Side-chain substitutions in a nanobody designed against HypA

The target was the hydrogenase maturation factor HypA from Desulfovibrionaceae: MHEATIVLGALTIVEEEMKKLGLNTVSRITLCRGELACVEEQTLQGCFEIASQTGFAQGAELAIERIPISFKCTRCDTIETTKILPSSCRHCGSEHLNLATGRELYVKNFEAE

The starting binder was a nanobody, numbered sequentially along its chain: QVQLQESGGGLVQAGGSLRLSCAASGRTFSIFAYGWFRQAPGKEREFVATIYWSAGDTYYTDSVKGRFTISRDNAKNTVYLQMNSLKPDDTAVYYCAASTLIIFTFENESLYDYWGQGTQVTVSS

Predicted starting complex, target first:
């Protein structure tokens, strides 16, 4: 399961960082997810709940912050947030658009003690 | 704050091997992952491989799996890309990159904060 691999990978890396810092338990992990990232939020939450039943992350919260889709026009450099993939720039009408945000997936931070 | 310097590029015949190095200096303690990207003439830069510094997990683009190996030397703060069974299609400028984030979209170059100058790899037939 793709979501389970992501959750376990995040927990592994967070645990290694906590060891370097002399921390023992994590209470919250915040993950940034682009609207176009190929993961299901509910599945991520479910995988995290299972993986955090014991150990350094017992009882921890997974917070998911969404990153909206945005496009950059390569003609006028305007960046616009959108819910639907646009065919042209709203500022200059150019059809030359590059995806600027929406495919990210990373750990933003964690809270530990 | 972090500087990356690639080396080891050059001209090699198809089927040959080359090892790229990326020396990291500066405030490297904040780096979670190192990656290699490449850009052929007239093409967009593309993901090649990533290694997590702490965990050592590695990830590869499909076209290089089984031929390329990313590795690290923590004592030297150096990342390597061992490239075997090279093909003319591997001809590109290879860039070392580093991220201060625990990333899961390895191909997304916007998540890498630091970049080297690049080293040319040319594979002749």
């Amino acid at each position: 399961m793709h979501e389970a691999t992501i959750v376990l990978g995040a927990l592994t890396i967070v645990e290694e960082e906590m060891k370097k810092l002399g921390l023992n338990t994590v209470s919250r992990i915040t993950l940034c997810r682009g609207e176009l990232a190929c993961v299901e939020e509910q599945t991520l939450q479910g995988c995290f709940e299972i993986a955090s039943q014991t150990g350094f992350a017992q009882g921890a919260e997974l917070a998911i912050e969404r990153i909206p889709i945005s496009f950059k026009c390569t003609r006028c450099d305007t960046i616009e947030t959108t819910k639907i993939l646009p065919s042209s720039c709203r500022h200059c009408g150019s059809e030359h658009l590059n995806l600027a945000t929406g495919r990210e997936l990373y750990v933003k931070n964690f809270e530990a003690e | 704050q972090v500087q990356l310097q690639e080396s080891g590029g050059g001209l090699v015949q198809a089927g040959g091997s080359l090892r790229l190095s990326c020396a990291a200096s500066g405030r490297t303690f904040s780096i979670f992952a190192y990656g290699w990207f490449r850009q052929a003439p007239g093409k967009e830069r593309e993901f090649v491989a990533t290694i997590y510094w702490s965990a050592g997990d590695t990830y590869y683009t499909d076209s290089v799996k089984g031929r390329f190996t990313i590795s690290r030397d923590n004592a030297k703060n150096t990342v390597y890309l061992q490239m075997n069974s090279l093909k003319p299609d591997d001809t590109a400028v290879y860039y070392c990159a580093a991220s201060t984030l625990i990333i899961f979209t390895f191909e997304n170059e916007s998540l890498y904060d630091y970049w080297g100058q690049g080293t040319q790899v040319t594979v002749s037939s």

All structures and binding effects described here were computed, not measured.

The first step, F104->I in the binder's CDR3, was predicted to weaken binding greatly. The phenylalanine had rested against target helix residues I6, G9 and A10 and strand residue L105, with which it shared a backbone hydrogen bond. Isoleucine gave no reliable binding pose. Although also hydrophobic, it branches next to the backbone and may have fitted this space poorly.

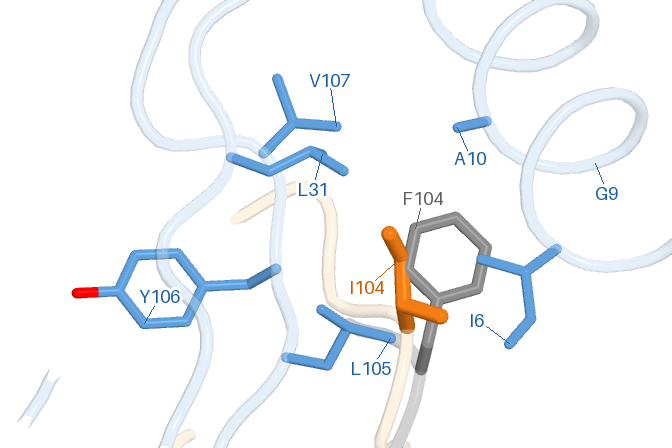
F104->I near target I6, A10 and L105, with the old side chain gray, the new one orange and target residues blue. Dashes in these pictures mark polar contacts in a single prediction; a bond that most other predictions lack is treated as absent in the text.

F104->S likewise brought a large predicted loss of binding and left the complex uncertain. A small polar serine probably could not cover the nonpolar surface between the target's helix and strand.

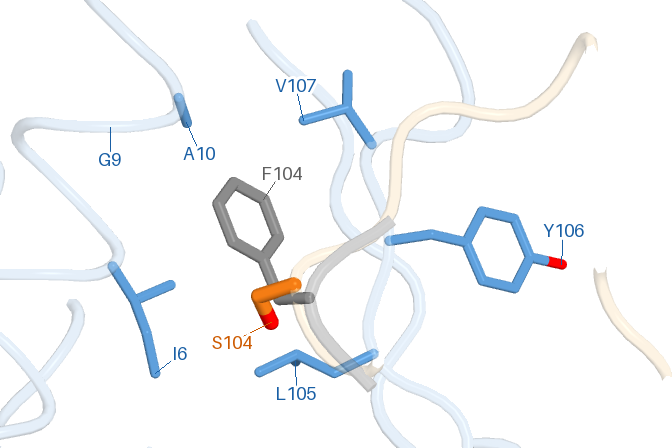
F104->S, laid onto the earlier pose, near target I6, A10 and L105.

The next step combined I102->V, I103->R and N108->R in CDR3 and was predicted to weaken binding sharply. Binder I102 had touched target I13 and V107 and formed a backbone hydrogen bond with V107. Binder I103 had lain against target Y106, while N108 grazed target R103 and E104. No dependable pose emerged, and the loss could not be assigned to one substitution.

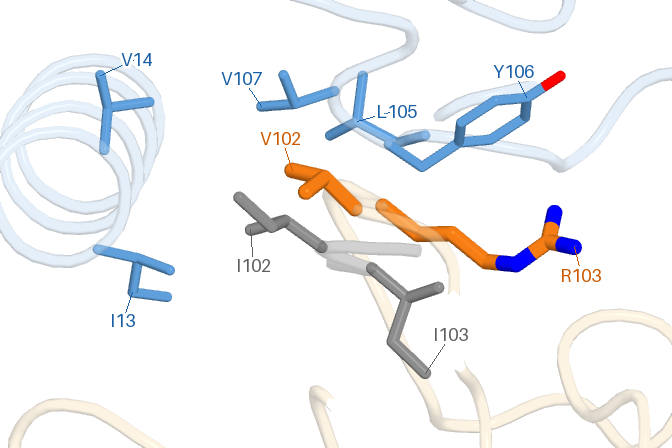
I102->V and I103->R, laid onto the earlier pose, near target I13, Y106 and V107.

Predicted binding also fell steeply with S54->H in CDR2 together with I102->F and N108->D. The binder's S54 had been hydrogen-bonded to target K20. Phenylalanine may have crowded target I13 and V107, but with three changes and no trustworthy pose, the cause remained open.

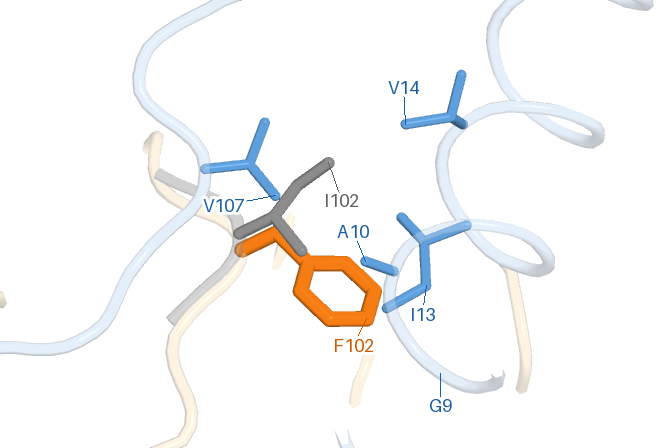
I102->F, laid onto the earlier pose, near target A10, I13 and V107.

I102->D alone was predicted to weaken binding severely, again without a settled pose. It replaced the hydrophobic side chain between target I13 and V107 with a carboxylate, which would probably have had to shed water with no charged partner in return.

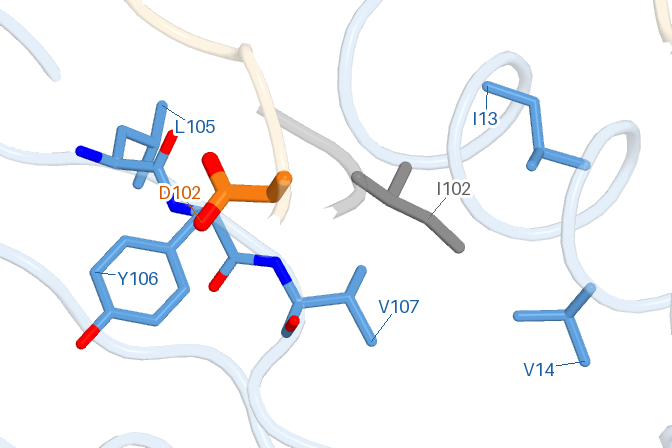
I102->D, laid onto the earlier pose, near target I13 and V107.

The combination of F29->S in CDR1 with F104->L and S110->N in CDR3 was predicted to strengthen binding and became the current lead. Leucine gave up the contacts with target I6 and G9, kept A10 and L105, added Y106 and preserved the backbone hydrogen bond. It branches farther from the backbone than isoleucine, which may explain why it was accommodated. Binder position 29 had no consistent target contact before or after, and N110 came lightly against target A100. The gain belonged to the three together.

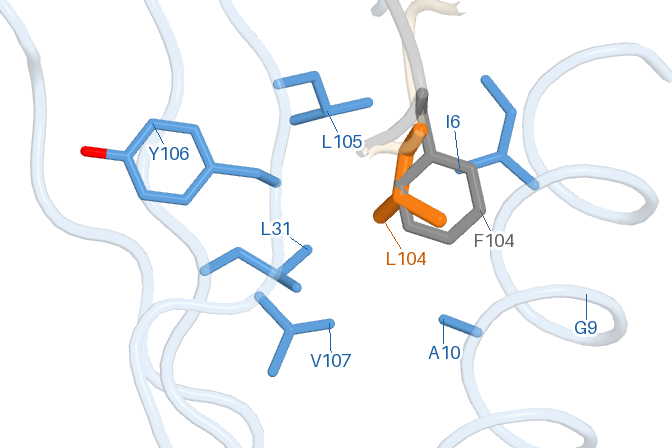
F104->L near target A10, L105 and Y106.

Made on this lead, T105->G in CDR3 was predicted to weaken binding greatly. The binder's threonine had lain against target L105 and hydrogen-bonded to its backbone through both main chain and side chain. Glycine yielded no reliable pose, probably because it removed the side-chain interactions and loosened a segment paired with the target strand.

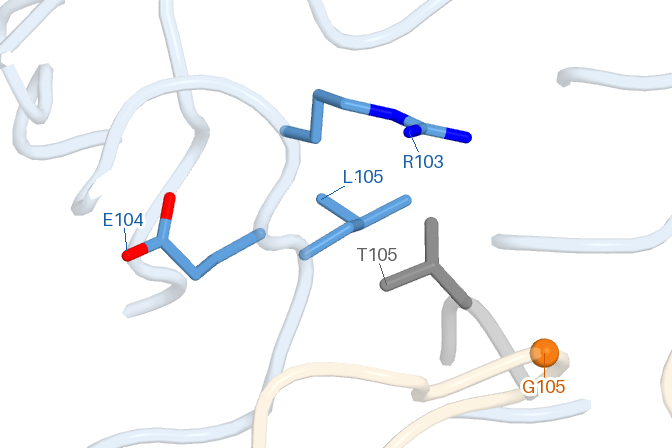
T105->G near target R103, E104 and L105.

A similarly large predicted loss followed Y52->I in CDR2. The tyrosine had covered I13 on the target helix, and without it the binder's placement became uncertain. The shorter isoleucine may have lacked the ring's reach or its broad, flat face.

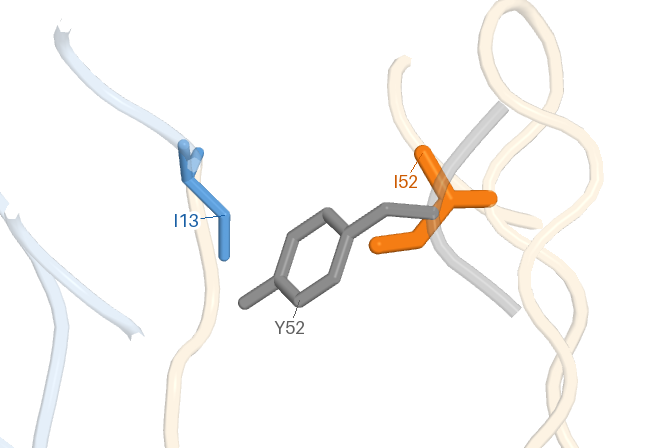
Y52->I beside target I13.

F32->Y in CDR1 left predicted binding essentially unchanged and was not carried forward. Both rings leaned on target E17, and the added hydroxyl found no new partner on the target.

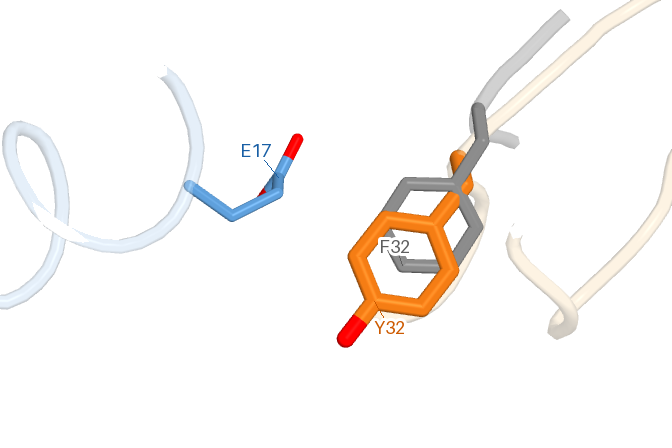
F32->Y beside target E17.

Together, S54->P and D57->L in CDR2 and L111->Y in CDR3 were predicted to weaken binding substantially. In the current lead, S54 only brushed target E16, E17 and K20, and D57 brushed target T12, whereas L111 sat against target E104 and Y106. Proline might have distorted CDR2, or tyrosine might have been too bulky, but no credible pose was available to distinguish these explanations.

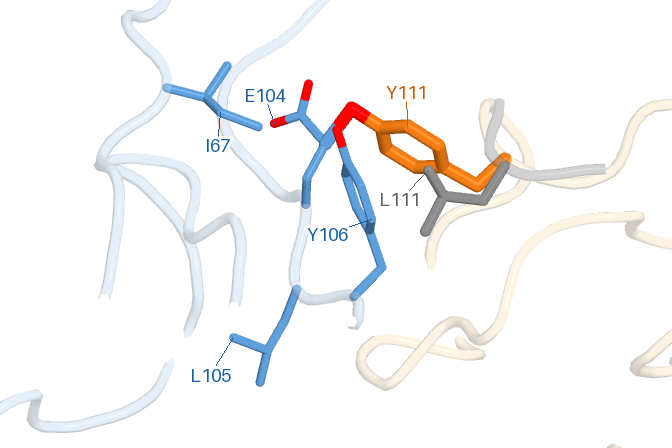
L111->Y near target E104 and Y106.

The step joining S54->N, L101->Q and L104->G also reduced predicted binding sharply and gave no dependable complex. Binder L101, in CDR3, had made a hydrophobic contact with target Y106, as had L104. Making one polar and removing the other's side chain plausibly stripped nonpolar cover from the target strand, although neither change was isolated.

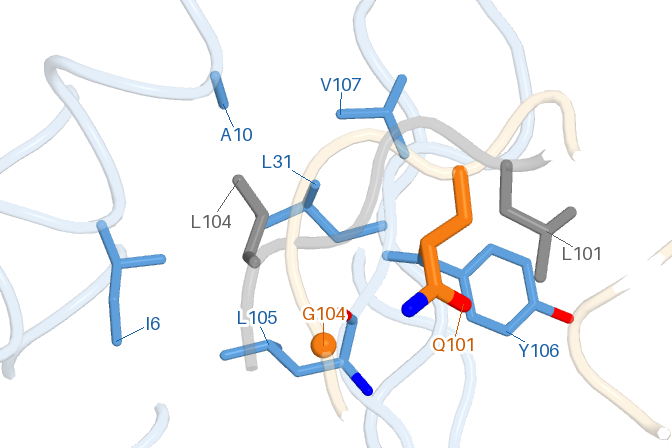
L104->G and L101->Q near target A10, L105 and Y106.

F32->H, S54->A and N110->D were jointly predicted to weaken binding greatly. Histidine kept the contact with target E17 and even added a hydrogen bond to it, while A54 and D110 retained the light contacts of their predecessors. The contacts did not explain the loss, and a new hydrogen bond was evidently no guarantee of improvement.

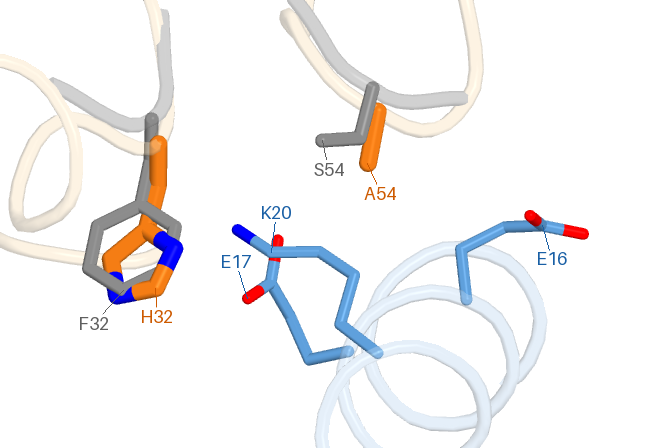
S54->A and F32->H near target E16, E17 and K20.

With S54->T, predicted binding stayed about the same, and the lead kept its serine. Threonine turned glancing contacts into closer ones, resting on target E16 and hydrogen-bonding to E17. A small, neutral hydroxyl side chain appeared compatible with this charged helix face, but the closer fit brought no net benefit.

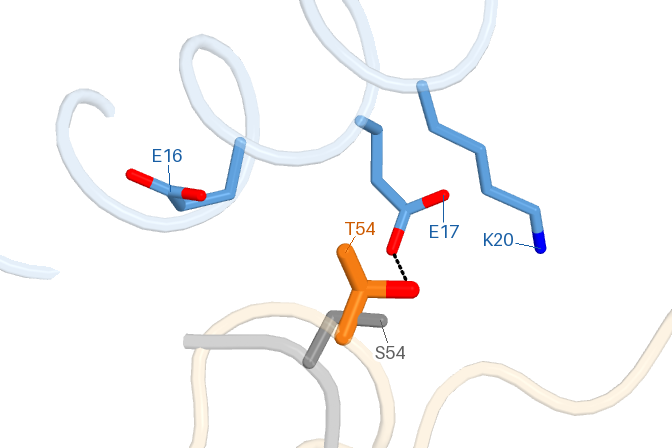
S54->T near target E16, E17 and K20.

F32->N was predicted to weaken binding. Where phenylalanine had lain against target E17, asparagine scarcely reached it. Given the tolerance of tyrosine, this suggested that the position benefited from a large ring, which can cover the nonpolar stem of a glutamate side chain.

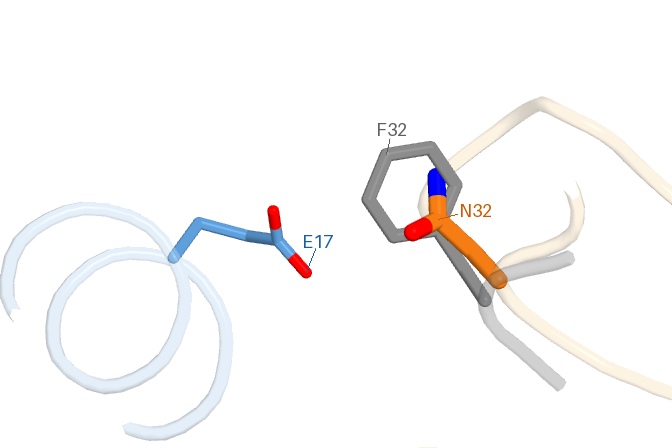
F32->N beside target E17.

I103->P in CDR3 was predicted to strengthen binding greatly and became the current lead. Like the isoleucine in the preceding lead, proline made only slight contact with target L105 and Y106, although binder S54 now gained a hydrogen bond to target E17. Local contacts therefore did not account for the gain. Proline restricts the backbone and may have held CDR3 in shape between positions 102 and 104, both hydrogen-bonded to the target strand.

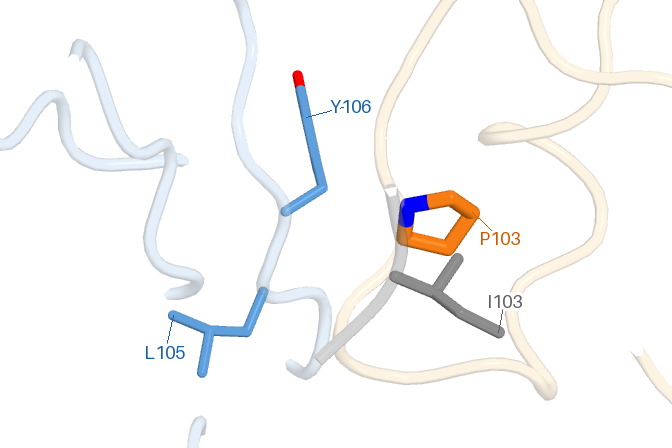
I103->P near target L105 and Y106.

Added to that design, N108->L strengthened predicted binding and was carried forward. Asparagine had touched target E104, whereas leucine lay against both R103 and E104 in the target loop. These residues have charged tips but nonpolar stems, which probably gave leucine a suitable surface.

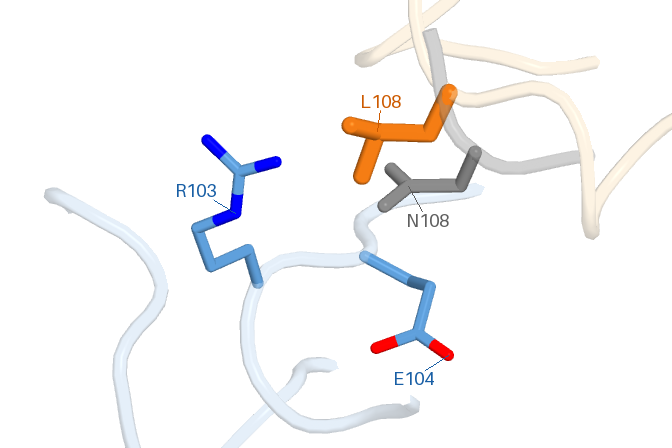
N108->L near target R103 and E104.

L101->Y, L104->F and T105->N together were predicted to weaken binding greatly. Tyrosine kept target Y106 and added K108, and phenylalanine extended its contacts to target I6, G9, L31 and V107. Asparagine retained the backbone pairing with target L105 but stopped resting against it and turned its side-chain hydrogen bond to the backbone of target R103. Binder A55 also lost its contact with target I13. The bulkier residues may have shifted the binder, so that wider contact came with a poorer fit.

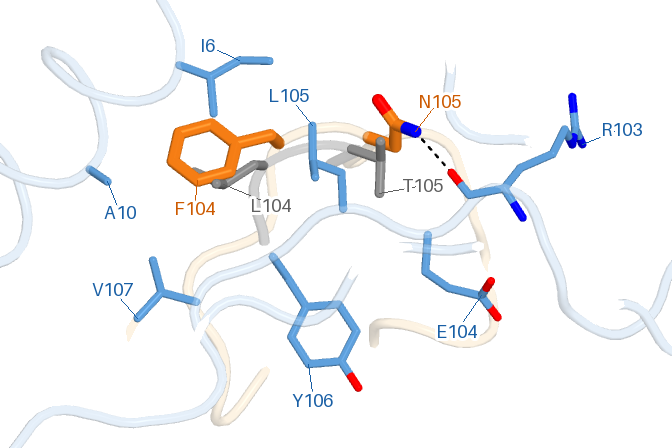
L104->F and T105->N near target A10, R103 and L105.

S54->D was predicted to weaken binding sharply. Serine had touched target E16 and hydrogen-bonded to E17. Aspartate formed a salt bridge with target K20 but also brought its negative charge close to E17, and this repulsion, with the lost hydrogen bond, probably outweighed the new attraction.

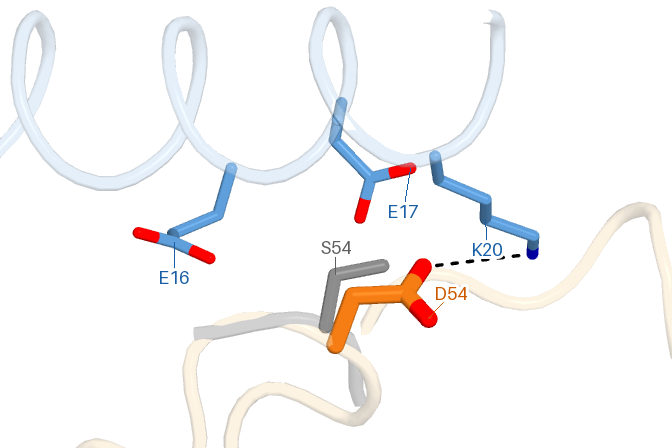
S54->D near target E16, E17 and K20.

The best design overall carried F29->S, I103->P, F104->L, N108->L and S110->N. It had a confidently modelled interface and was predicted to bind far more strongly than the starting nanobody.

Its sequence was: QVQLQESGGGLVQAGGSLRLSCAASGRTSSIFAYGWFRQAPGKEREFVATIYWSAGDTYYTDSVKGRFTISRDNAKNTVYLQMNSLKPDDTAVYYCAASTLIPLTFELENLYDYWGQGTQVTVSS

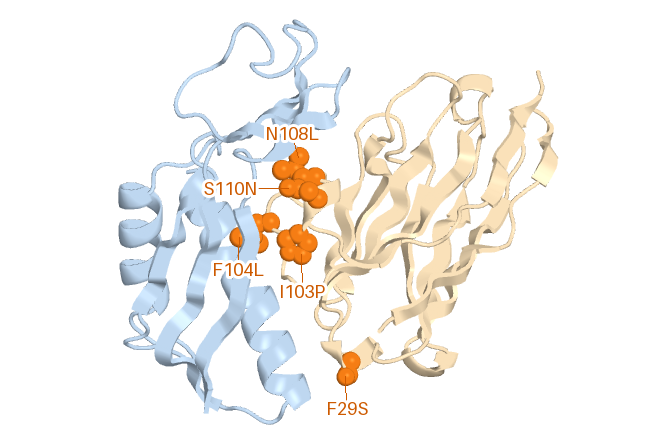
The final complex, with the target pale blue, the binder pale orange and side chains that differ from the start as orange spheres.

The predictions favored a binder whose CDR3 paired with the target strand at L105 and V107 through backbone hydrogen bonds from positions 102, 104 and 105. The preferred side chains were isoleucine at 102 against target I13 and V107, proline at 103, leucine at 104 against target A10, L105 and Y106, and threonine at 105. Binder leucines at 101, 108 and 111 covered target Y106, R103 and E104, and binder N110 hydrogen-bonded to E104. On the target helix, the models favored binder Y52 over I13, phenylalanine or tyrosine at 32 against E17, and serine or threonine at 54 beside E16 and E17.

The predictions disfavored aspartate at binder positions 54 and 102, isoleucine or serine at 104, glycine at 105, and exchanging the rings at 32 and 52 for asparagine and isoleucine, respectively. Well-fitted nonpolar side chains on a restrained CDR3 appeared to matter more than extra bulk or an added polar bond.